# Redesigning a minibinder against ZapA

The target was the bacterial cell division protein ZapA.

Target sequence: MKSIKITILGKQYPLKVEESEEEAMKRIAGYVDDKFRQYKKELNKQPDTTIMTLAALSIAEELFEERKRNRELNQQEDKTLKTVNESLEEFIEEIRQ

Starting binder: MSEKEMQVLLLTLLLIELSRERYRLFNEMIEELKKSKPNRSKLRDLLERFQEVTEEYRSVKGRYEAAVEEVEEEEEEEEEEEEEEEE

Predicted structure:
């Protein structure tokens, strides 16, 4: 784990990240900053806390949809992985013949 | 937004990114299996990558859950302080 600093709406935040995920977290921080700035441009009379709350709610909606998709994937995972393994076995047998 | 809340938000987005990559790899395996002669090397690489991303997702999910717990503790402390001041 290492600590990095990211900037959102001009403010620095410390993050604890695994070394392997540092680049992804920096990219994601850029996405968040862009989204907050987009909301701030449209709602320029609102305080930053309101803008951040609305942007976070939009991101929470994305998480809900991804959790639904992830559950659907998990339900099909065993069947698909079994099919992949069977195809690999058939291929090996074709080569041996 | 507190530093802990920001960490939860960014971990949430990392989970979304990993979930999307798992789905992409899964669909690529399905599309390869539809071919009359699926490429064995490609399927092996896709399966290995899918398993790697799945383990990464589980690891990040654990850190996400811990980060959420820290935020919940922060909120509970704030509520207790507000109740004491009103009494």
């Amino acid at each position: 784990m290492k600590s990095i600093k990211i900037t959102i709406l001009g403010k620095q935040y410390p993050l604890k990240v695994e070394e392997s995920e540092e680049e992804a977290m920096k990219r994601i921080a850029g996405y968040v900053d862009d989204k907050f700035r987009q909301y701030k441009k449209e709602l320029n009379k609102q305080p930053d806390t309101t803008i951040m709350t609305l942007a976070a709610l939009s991101i929470a909606e994305e998480l809900f949809e991804e959790r639904k998709r992830n559950r659907e994937l998990n339900q099909q995972e065993d069947k698909t992985l079994k099919t992949v393994n069977e195809s690999l076995e058939e291929f090996i047998e074709e080569i041996r013949q | 937004m507190s530093e802990k809340e920001m960490q939860v938000l960014l971990l949430t987005l990392l989970l979304i990114e990993l979930s999307r990559e798992r789905y992409r790899l899964f669909n690529e395996m399905i599309e390869e299996l539809k071919k009359s002669k699926p490429n064995r090397s490609k399927l092996r690489d896709l399966l290995e990558r899918f398993q790697e991303v799945t383990e990464e997702y589980r690891s990040v999910k654990g850190r996400y859950e811990a980060a959420v717990e820290e935020v919940e503790e922060e909120e509970e402390e704030e509520e207790e302080e507000e109740e004491e001041e009103e009494e």

Nothing was tested in the laboratory; all structures and binding effects are model predictions.

## L14A/L43Y

Binder L14, in helix 1, lay against target E21, M25 and I28, while L43, in helix 2, touched V84 and L88. Predicted binding placed this mutant far below the reference, initially the starting binder. No reliable complex emerged, leaving it unclear whether lost bulk at 14 or added bulk at 43 was responsible.

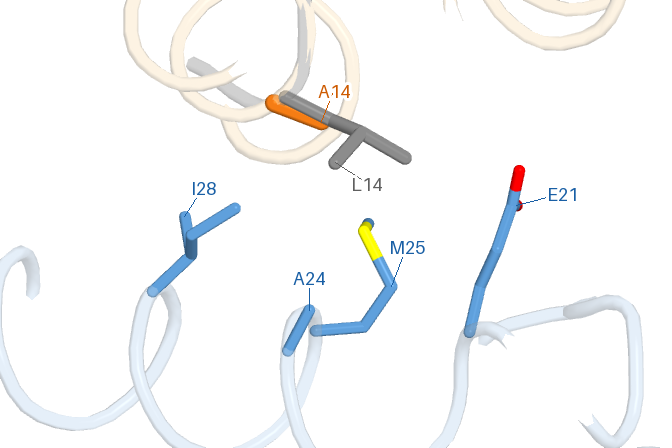
L14A near target E21, M25 and I28, with the old side chain gray, the new one orange and target residues blue. Throughout, dashed lines are the polar contacts of just the one model drawn; the text goes by what most predictions agree on, which may be fewer bonds.

## E17D/R22M

In helix 1, E17 formed a salt bridge with target R27; R22 bridged to E77, hydrogen-bonded to N70 and N74, and touched L73. The pair was predicted to reduce affinity sharply. Its pose was uncertain, but aspartate's shorter reach and methionine's lack of charge could each have disrupted polar pairing.

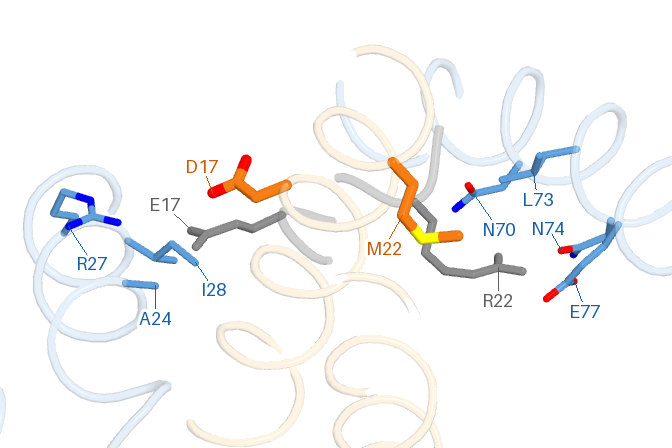
E17D/R22M with target R27, N70, N74 and E77.

## L10I/Y23K

Also in helix 1, L10 nestled among target I6, L15, I28, A29 and V32, and Y23 rested on R69. Under these replacements, modelled binding was disfavoured. Without a dependable pose, either a reshaped side chain at 10 or lysine's positive charge near R69 remained a possible cause.

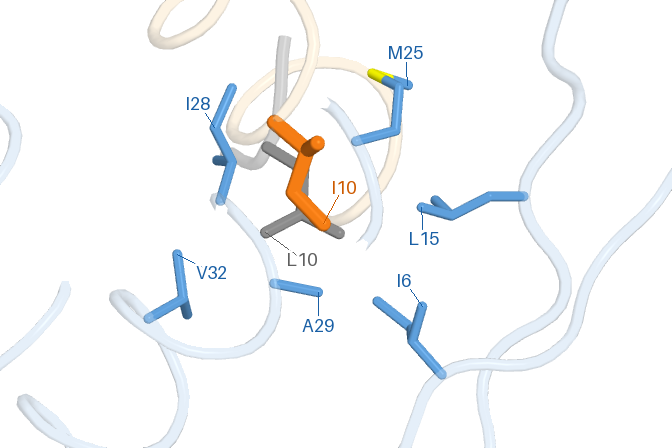
L10I among target I6, L15, I28 and V32.

## L14I/I16L

These helix 1 replacements swapped isomers at L14, beside target E21, M25 and I28, and at I16, beside E62, L63 and E66. The prediction put the mutant below the reference. It could not be placed confidently, but unchanged size and hydrophobicity suggested that shape mattered at one or both sites.

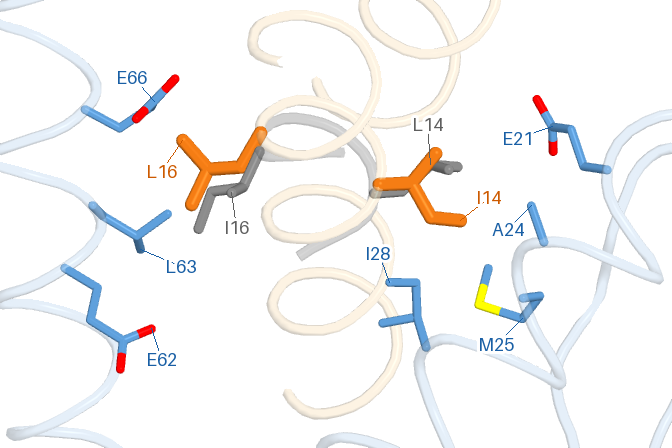
L14I/I16L with target M25, I28, L63 and E66.

## E3P/F26L

Early in helix 1, E3 touched target P14; further along, F26 covered L73, Q76, E77 and T80. The pair was computed to be roughly affinity-neutral, so the reference stayed. P3 still met P14, and L26 shifted to target E77, T80 and L81. Hydrogen bonds gained by binder S19 and Y23 may have offset losses elsewhere.

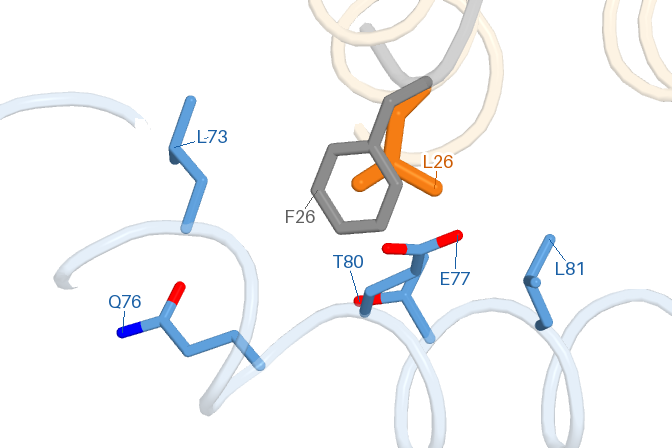
F26L beside target L73, E77, T80 and L81.

## L10V/L14R

L10 occupied the target's hydrophobic patch around I6, L15 and V32, with L14 one turn away on E21, M25 and I28. Predicted interaction was favoured, and this mutant became the reference.

V10 retained only target L15 and I28, while binder L9 gained F36. R14 still lay on M25 and I28, although near the like-charged R27. Arginine's long stem can pack while its tip stays solvated, perhaps offering what alanine and isoleucine had not. The contacts did not clearly explain the gain, and neither replacement was tested alone.

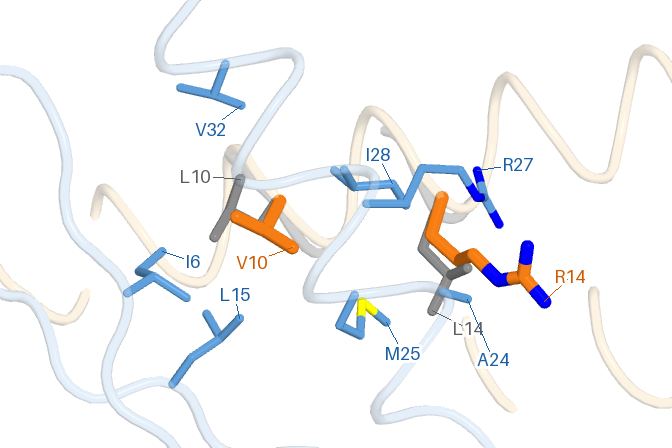
L10V/L14R with target L15, M25, R27 and I28.

## R40H/E56R

In helix 2, R40 hydrogen-bonded to the backbone of target S87, touched F91 and bridged to E94. Binder E56 sat near the similarly negative target E21. Modelling placed this mutant above the reference, and both replacements were carried forward.

H40 lost the bridge but kept the other contacts, adding target L88 and a further hydrogen bond to S87. R56 formed salt bridges with E18 and E21 and hydrogen-bonded to S20. Binder R14 also bridged to E21, which R63 released. Turning repulsion into attraction plausibly helped, though H40 may have contributed.

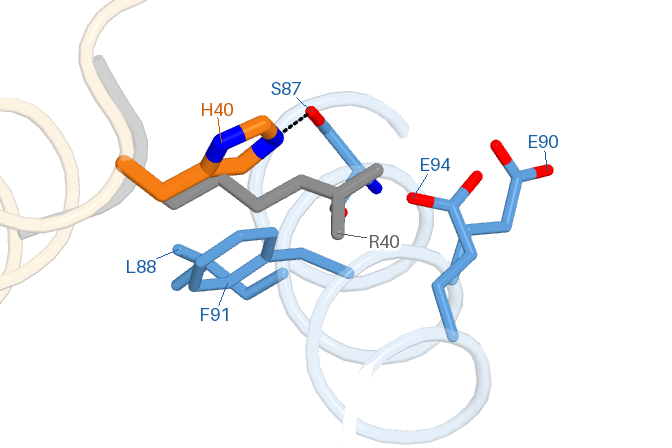
R40H beside target S87, L88, F91 and E94.

## R63Y/Y64F/E78A

Along helix 2, R63 touched target M1 and bridged to E18, Y64 met L63, and E78 had no lasting contact. Predicted affinity was essentially unchanged. Y63 kept both neighbours without the bridge, F64 grazed target L63 and R67, and A78 stayed clear. That bridge therefore seemed dispensable.

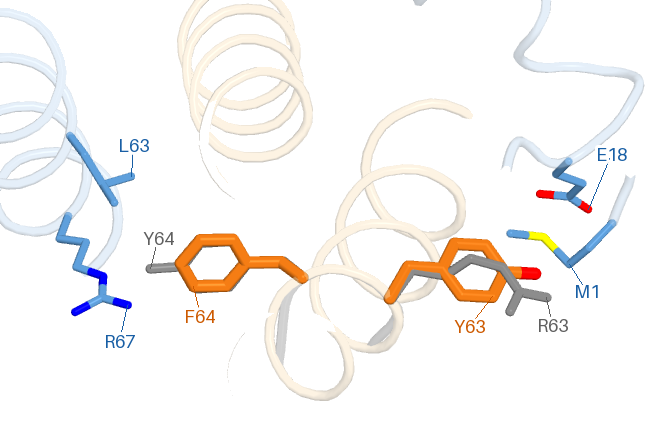
R63Y/Y64F with target M1, E18, L63 and R67.

## F26I/M29W/I30N

Late in helix 1, F26 spanned target L73 to T80, M29 touched L81 and V84, and I30 brushed Q76 and T80. The modelled interaction was disfavoured. I26 held only L73, W29 moved to V84 and L88, and N30 lost contact. Disturbed packing along this target helix was a likely cause, though no single replacement could be blamed.

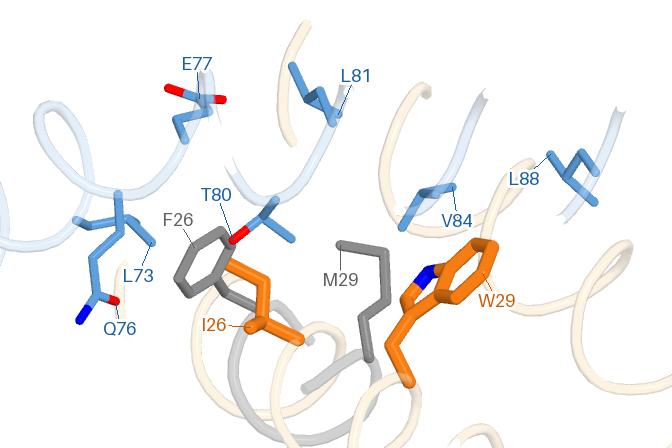
F26I/M29W along target L73, T80, V84 and L88.

## T12A/F26T/R63Y

T12, in helix 1, touched target I59 and L63; F26 covered L73 to T80, and R63 met M1 and E18. The prediction left this mutant about level with the reference. A12 kept target L63, T26 kept E77 and T80, and Y63 hydrogen-bonded to E18. Binder I30 settled onto Q76 and T80, perhaps compensating for the missing ring.

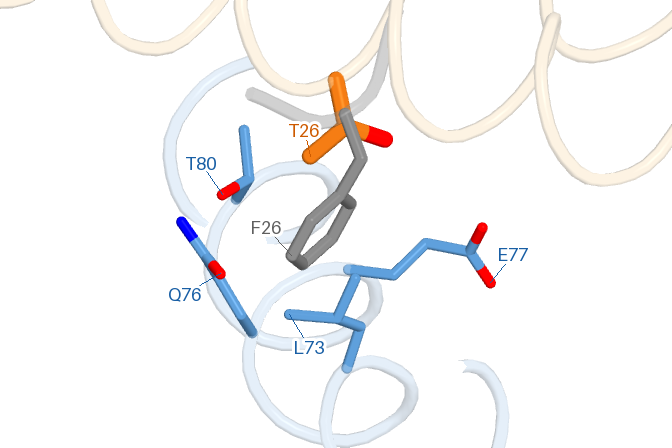
F26T with target L73, Q76, E77 and T80.

## Y23T/S41F/Q51N

Y23 lay on target R69 and L73, whereas S41 and Q51, in helix 2, had no stable partners. Together the replacements were predicted to be affinity-neutral. T23 only skimmed N70, F41 reached target F91, and N51 remained free. The new aromatic contact may have balanced lost packing around L73.

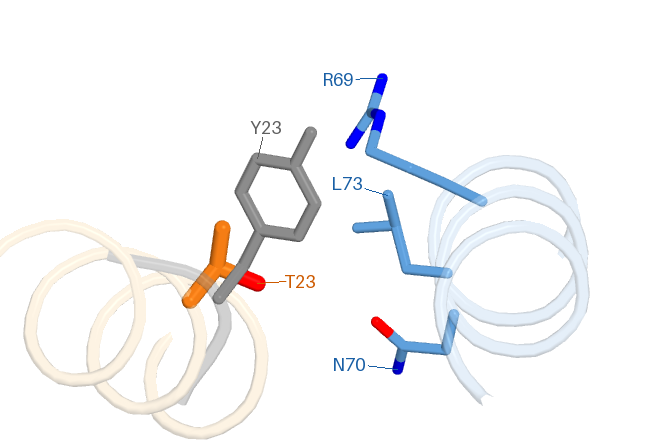
Y23T near target R69, N70 and L73.

## T12A/R44A/R63Y

T12 contacted target I59 and L63, R44 in helix 2 touched L88, and R63 met M1 and E18. Computed binding was largely unaffected. A12 made only faint contact, and Y63 packed without a salt bridge. A44 still touched L88, suggesting that arginine's long side chain was unnecessary there.

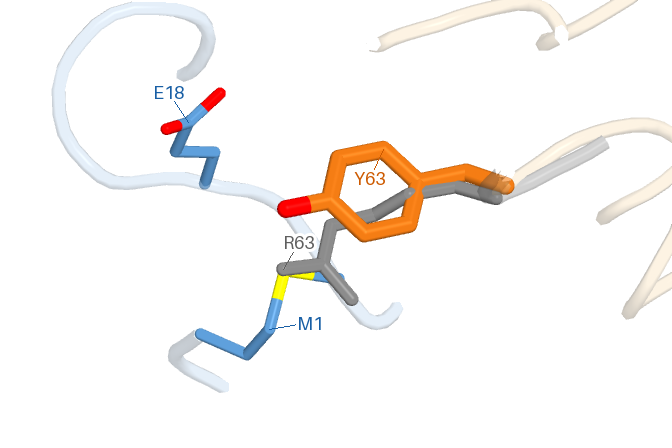
R63Y beside target M1 and E18.

## Y23T/Y64F

Binder Y23 rested on target R69 and L73, and Y64 on L63. Modelling placed the mutant about even with the reference. T23 retained R69, while F64 lightly brushed L63 and R67. Neither tyrosine appeared essential.

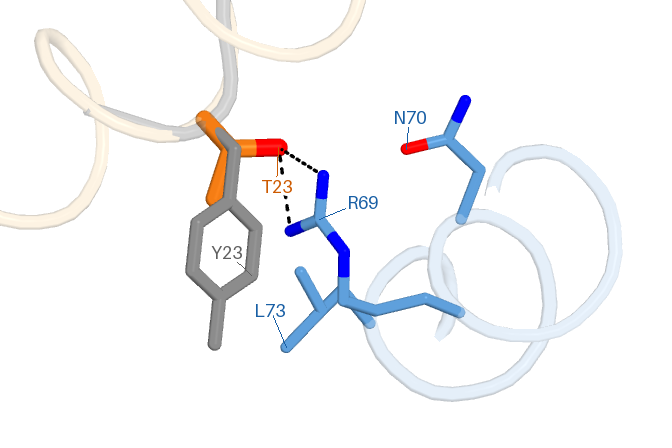
Y23T with target R69, N70 and L73.

## M1V/R56N

Binder M1, in the terminal loop, touched target M52, and R56 engaged E18, S20 and E21. This pair was predicted to reduce affinity. V1 still met M52, but N56 lost the salt bridges and hydrogen bond, scarcely reaching E21. That supported a role for positive charge at 56, although M1V could have contributed.

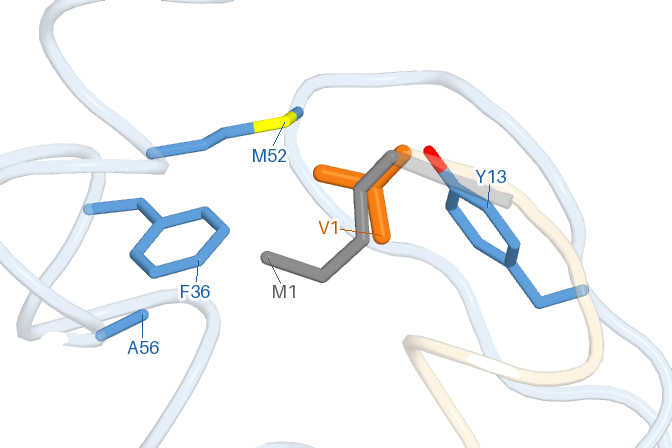
M1V near target Y13, F36, M52 and A56.

## T12A/L13A/Y64F

In helix 1, T12 touched target I59 and L63, and L13 lay against I28, Y31 and I59; Y64 met L63 from helix 2. Predicted binding was favoured, making this mutant the reference.

Both alanines made only light contact, and F64 stayed on L63. Binder Q7, I16 and E17 gained packing against target K16, I59 and I28, respectively, so smaller side chains may have let helix 1 settle closer. T12A and Y64F had appeared in neutral mutants, which pointed to L13A or the combination without isolating either.

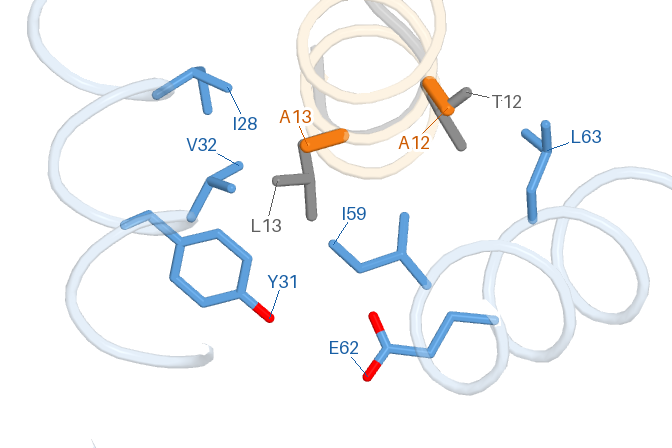
T12A/L13A facing target I28, Y31, I59 and L63.

## Y23T/R44A

Y23 still covered target R69 and L73, and R44 touched L88. The prediction put this mutant roughly level with the reference. T23 barely reached its partners and binder R22 lost L73, while A44 kept L88. The lost packing apparently mattered little.

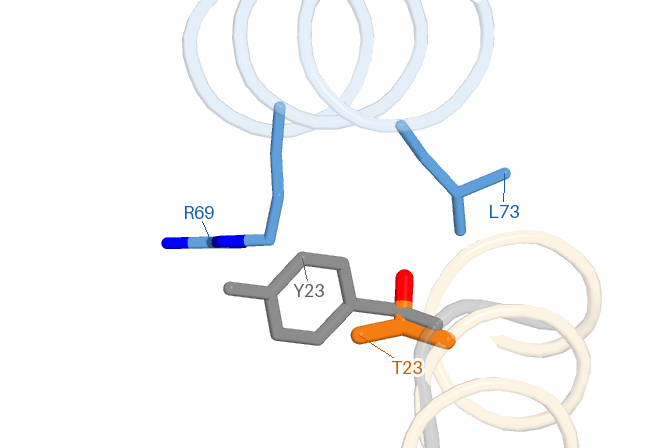
Y23T beside target R69 and L73.

## Y23T/R63Y

Y23 lay on target R69 and L73, while R63 now touched only target M1. The pair was computed to be affinity-neutral. T23 kept R69 and Y63 added E18, but binder R22 again lost L73. Small gains and losses may have cancelled.

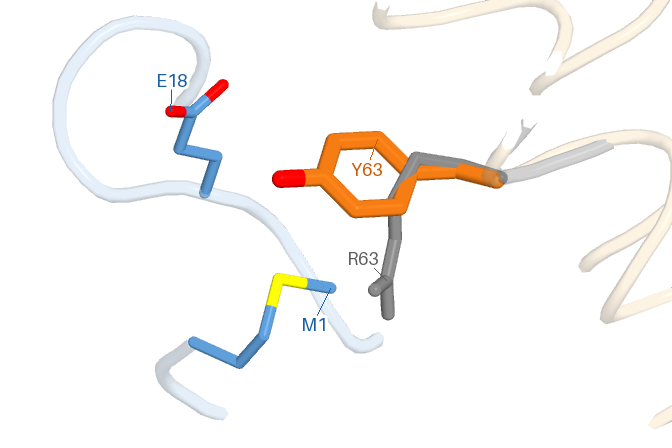
R63Y with target M1 and E18.

## R63Y/E83G

In helix 2, R63 touched target M1, and E83 had no persistent partner. Modelled interaction was essentially unaffected. Y63 met M1 and E18, and G83 remained free, suggesting that both positions were tolerant.

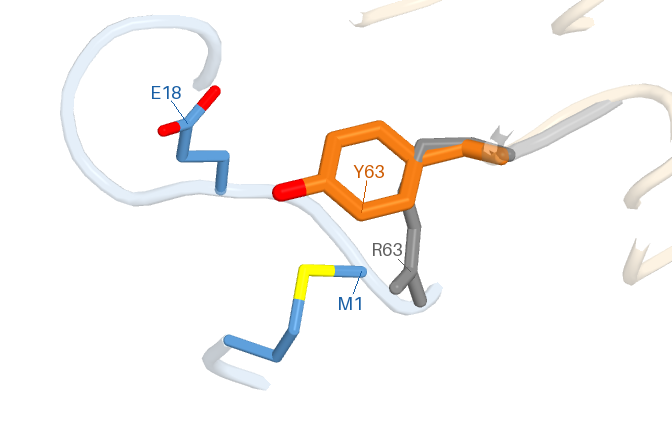
R63Y next to target M1 and E18.

## The final design

The best design carried L10V/T12A/L13A/L14R/R40H/E56R/Y64F. Its complex was modelled confidently, and its predicted binding far exceeded that of the starting binder.

Final sequence: MSEKEMQVLVLAARLIELSRERYRLFNEMIEELKKSKPNHSKLRDLLERFQEVTERYRSVKGRFEAAVEEVEEEEEEEEEEEEEEEE

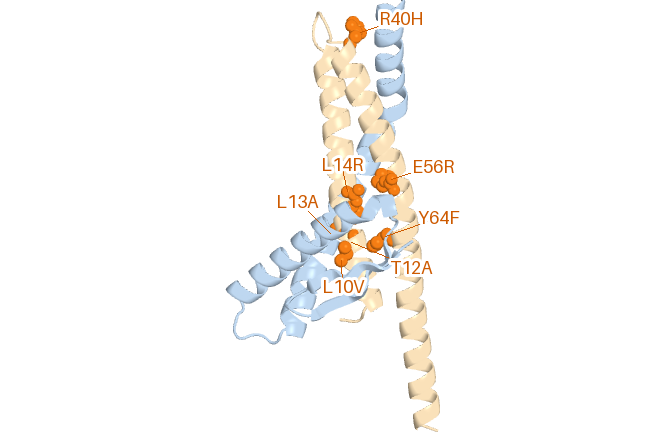
The final complex, with the target pale blue, the binder pale orange and changed side chains as orange spheres.

## What ZapA asked of a binder

The predictions favoured a hydrophobic helix 1 face with modest bulk at its centre. Binder M6, L9, V10, L11 and I16 covered target I8, F36, L15, M25 and I59, with alanines at 12 and 13. Further along, F26, M29, L33, L43, L47 and F50 lined the target helix from L73 to V84, and H40 paired hydrogen bonding to S87 with packing on L88 and F91.

They also favoured complementary charges: arginines at 14 and 56 beside target E21, E17 opposite R27, R20 opposite E62 and E66, and R22 opposite E77. Positions 44 and 63 tolerated change, as did 23 with threonine and 26 with leucine or threonine.

The models argued against an acidic or short neutral residue at 56, and against combined changes at 14 and 43, 17 and 22, or 26, 29 and 30. Even isomer swaps at 10, 14 and 16 appeared in mutants predicted to bind more weakly. Because replacements always came in groups, these preferences remained inferences about individual positions.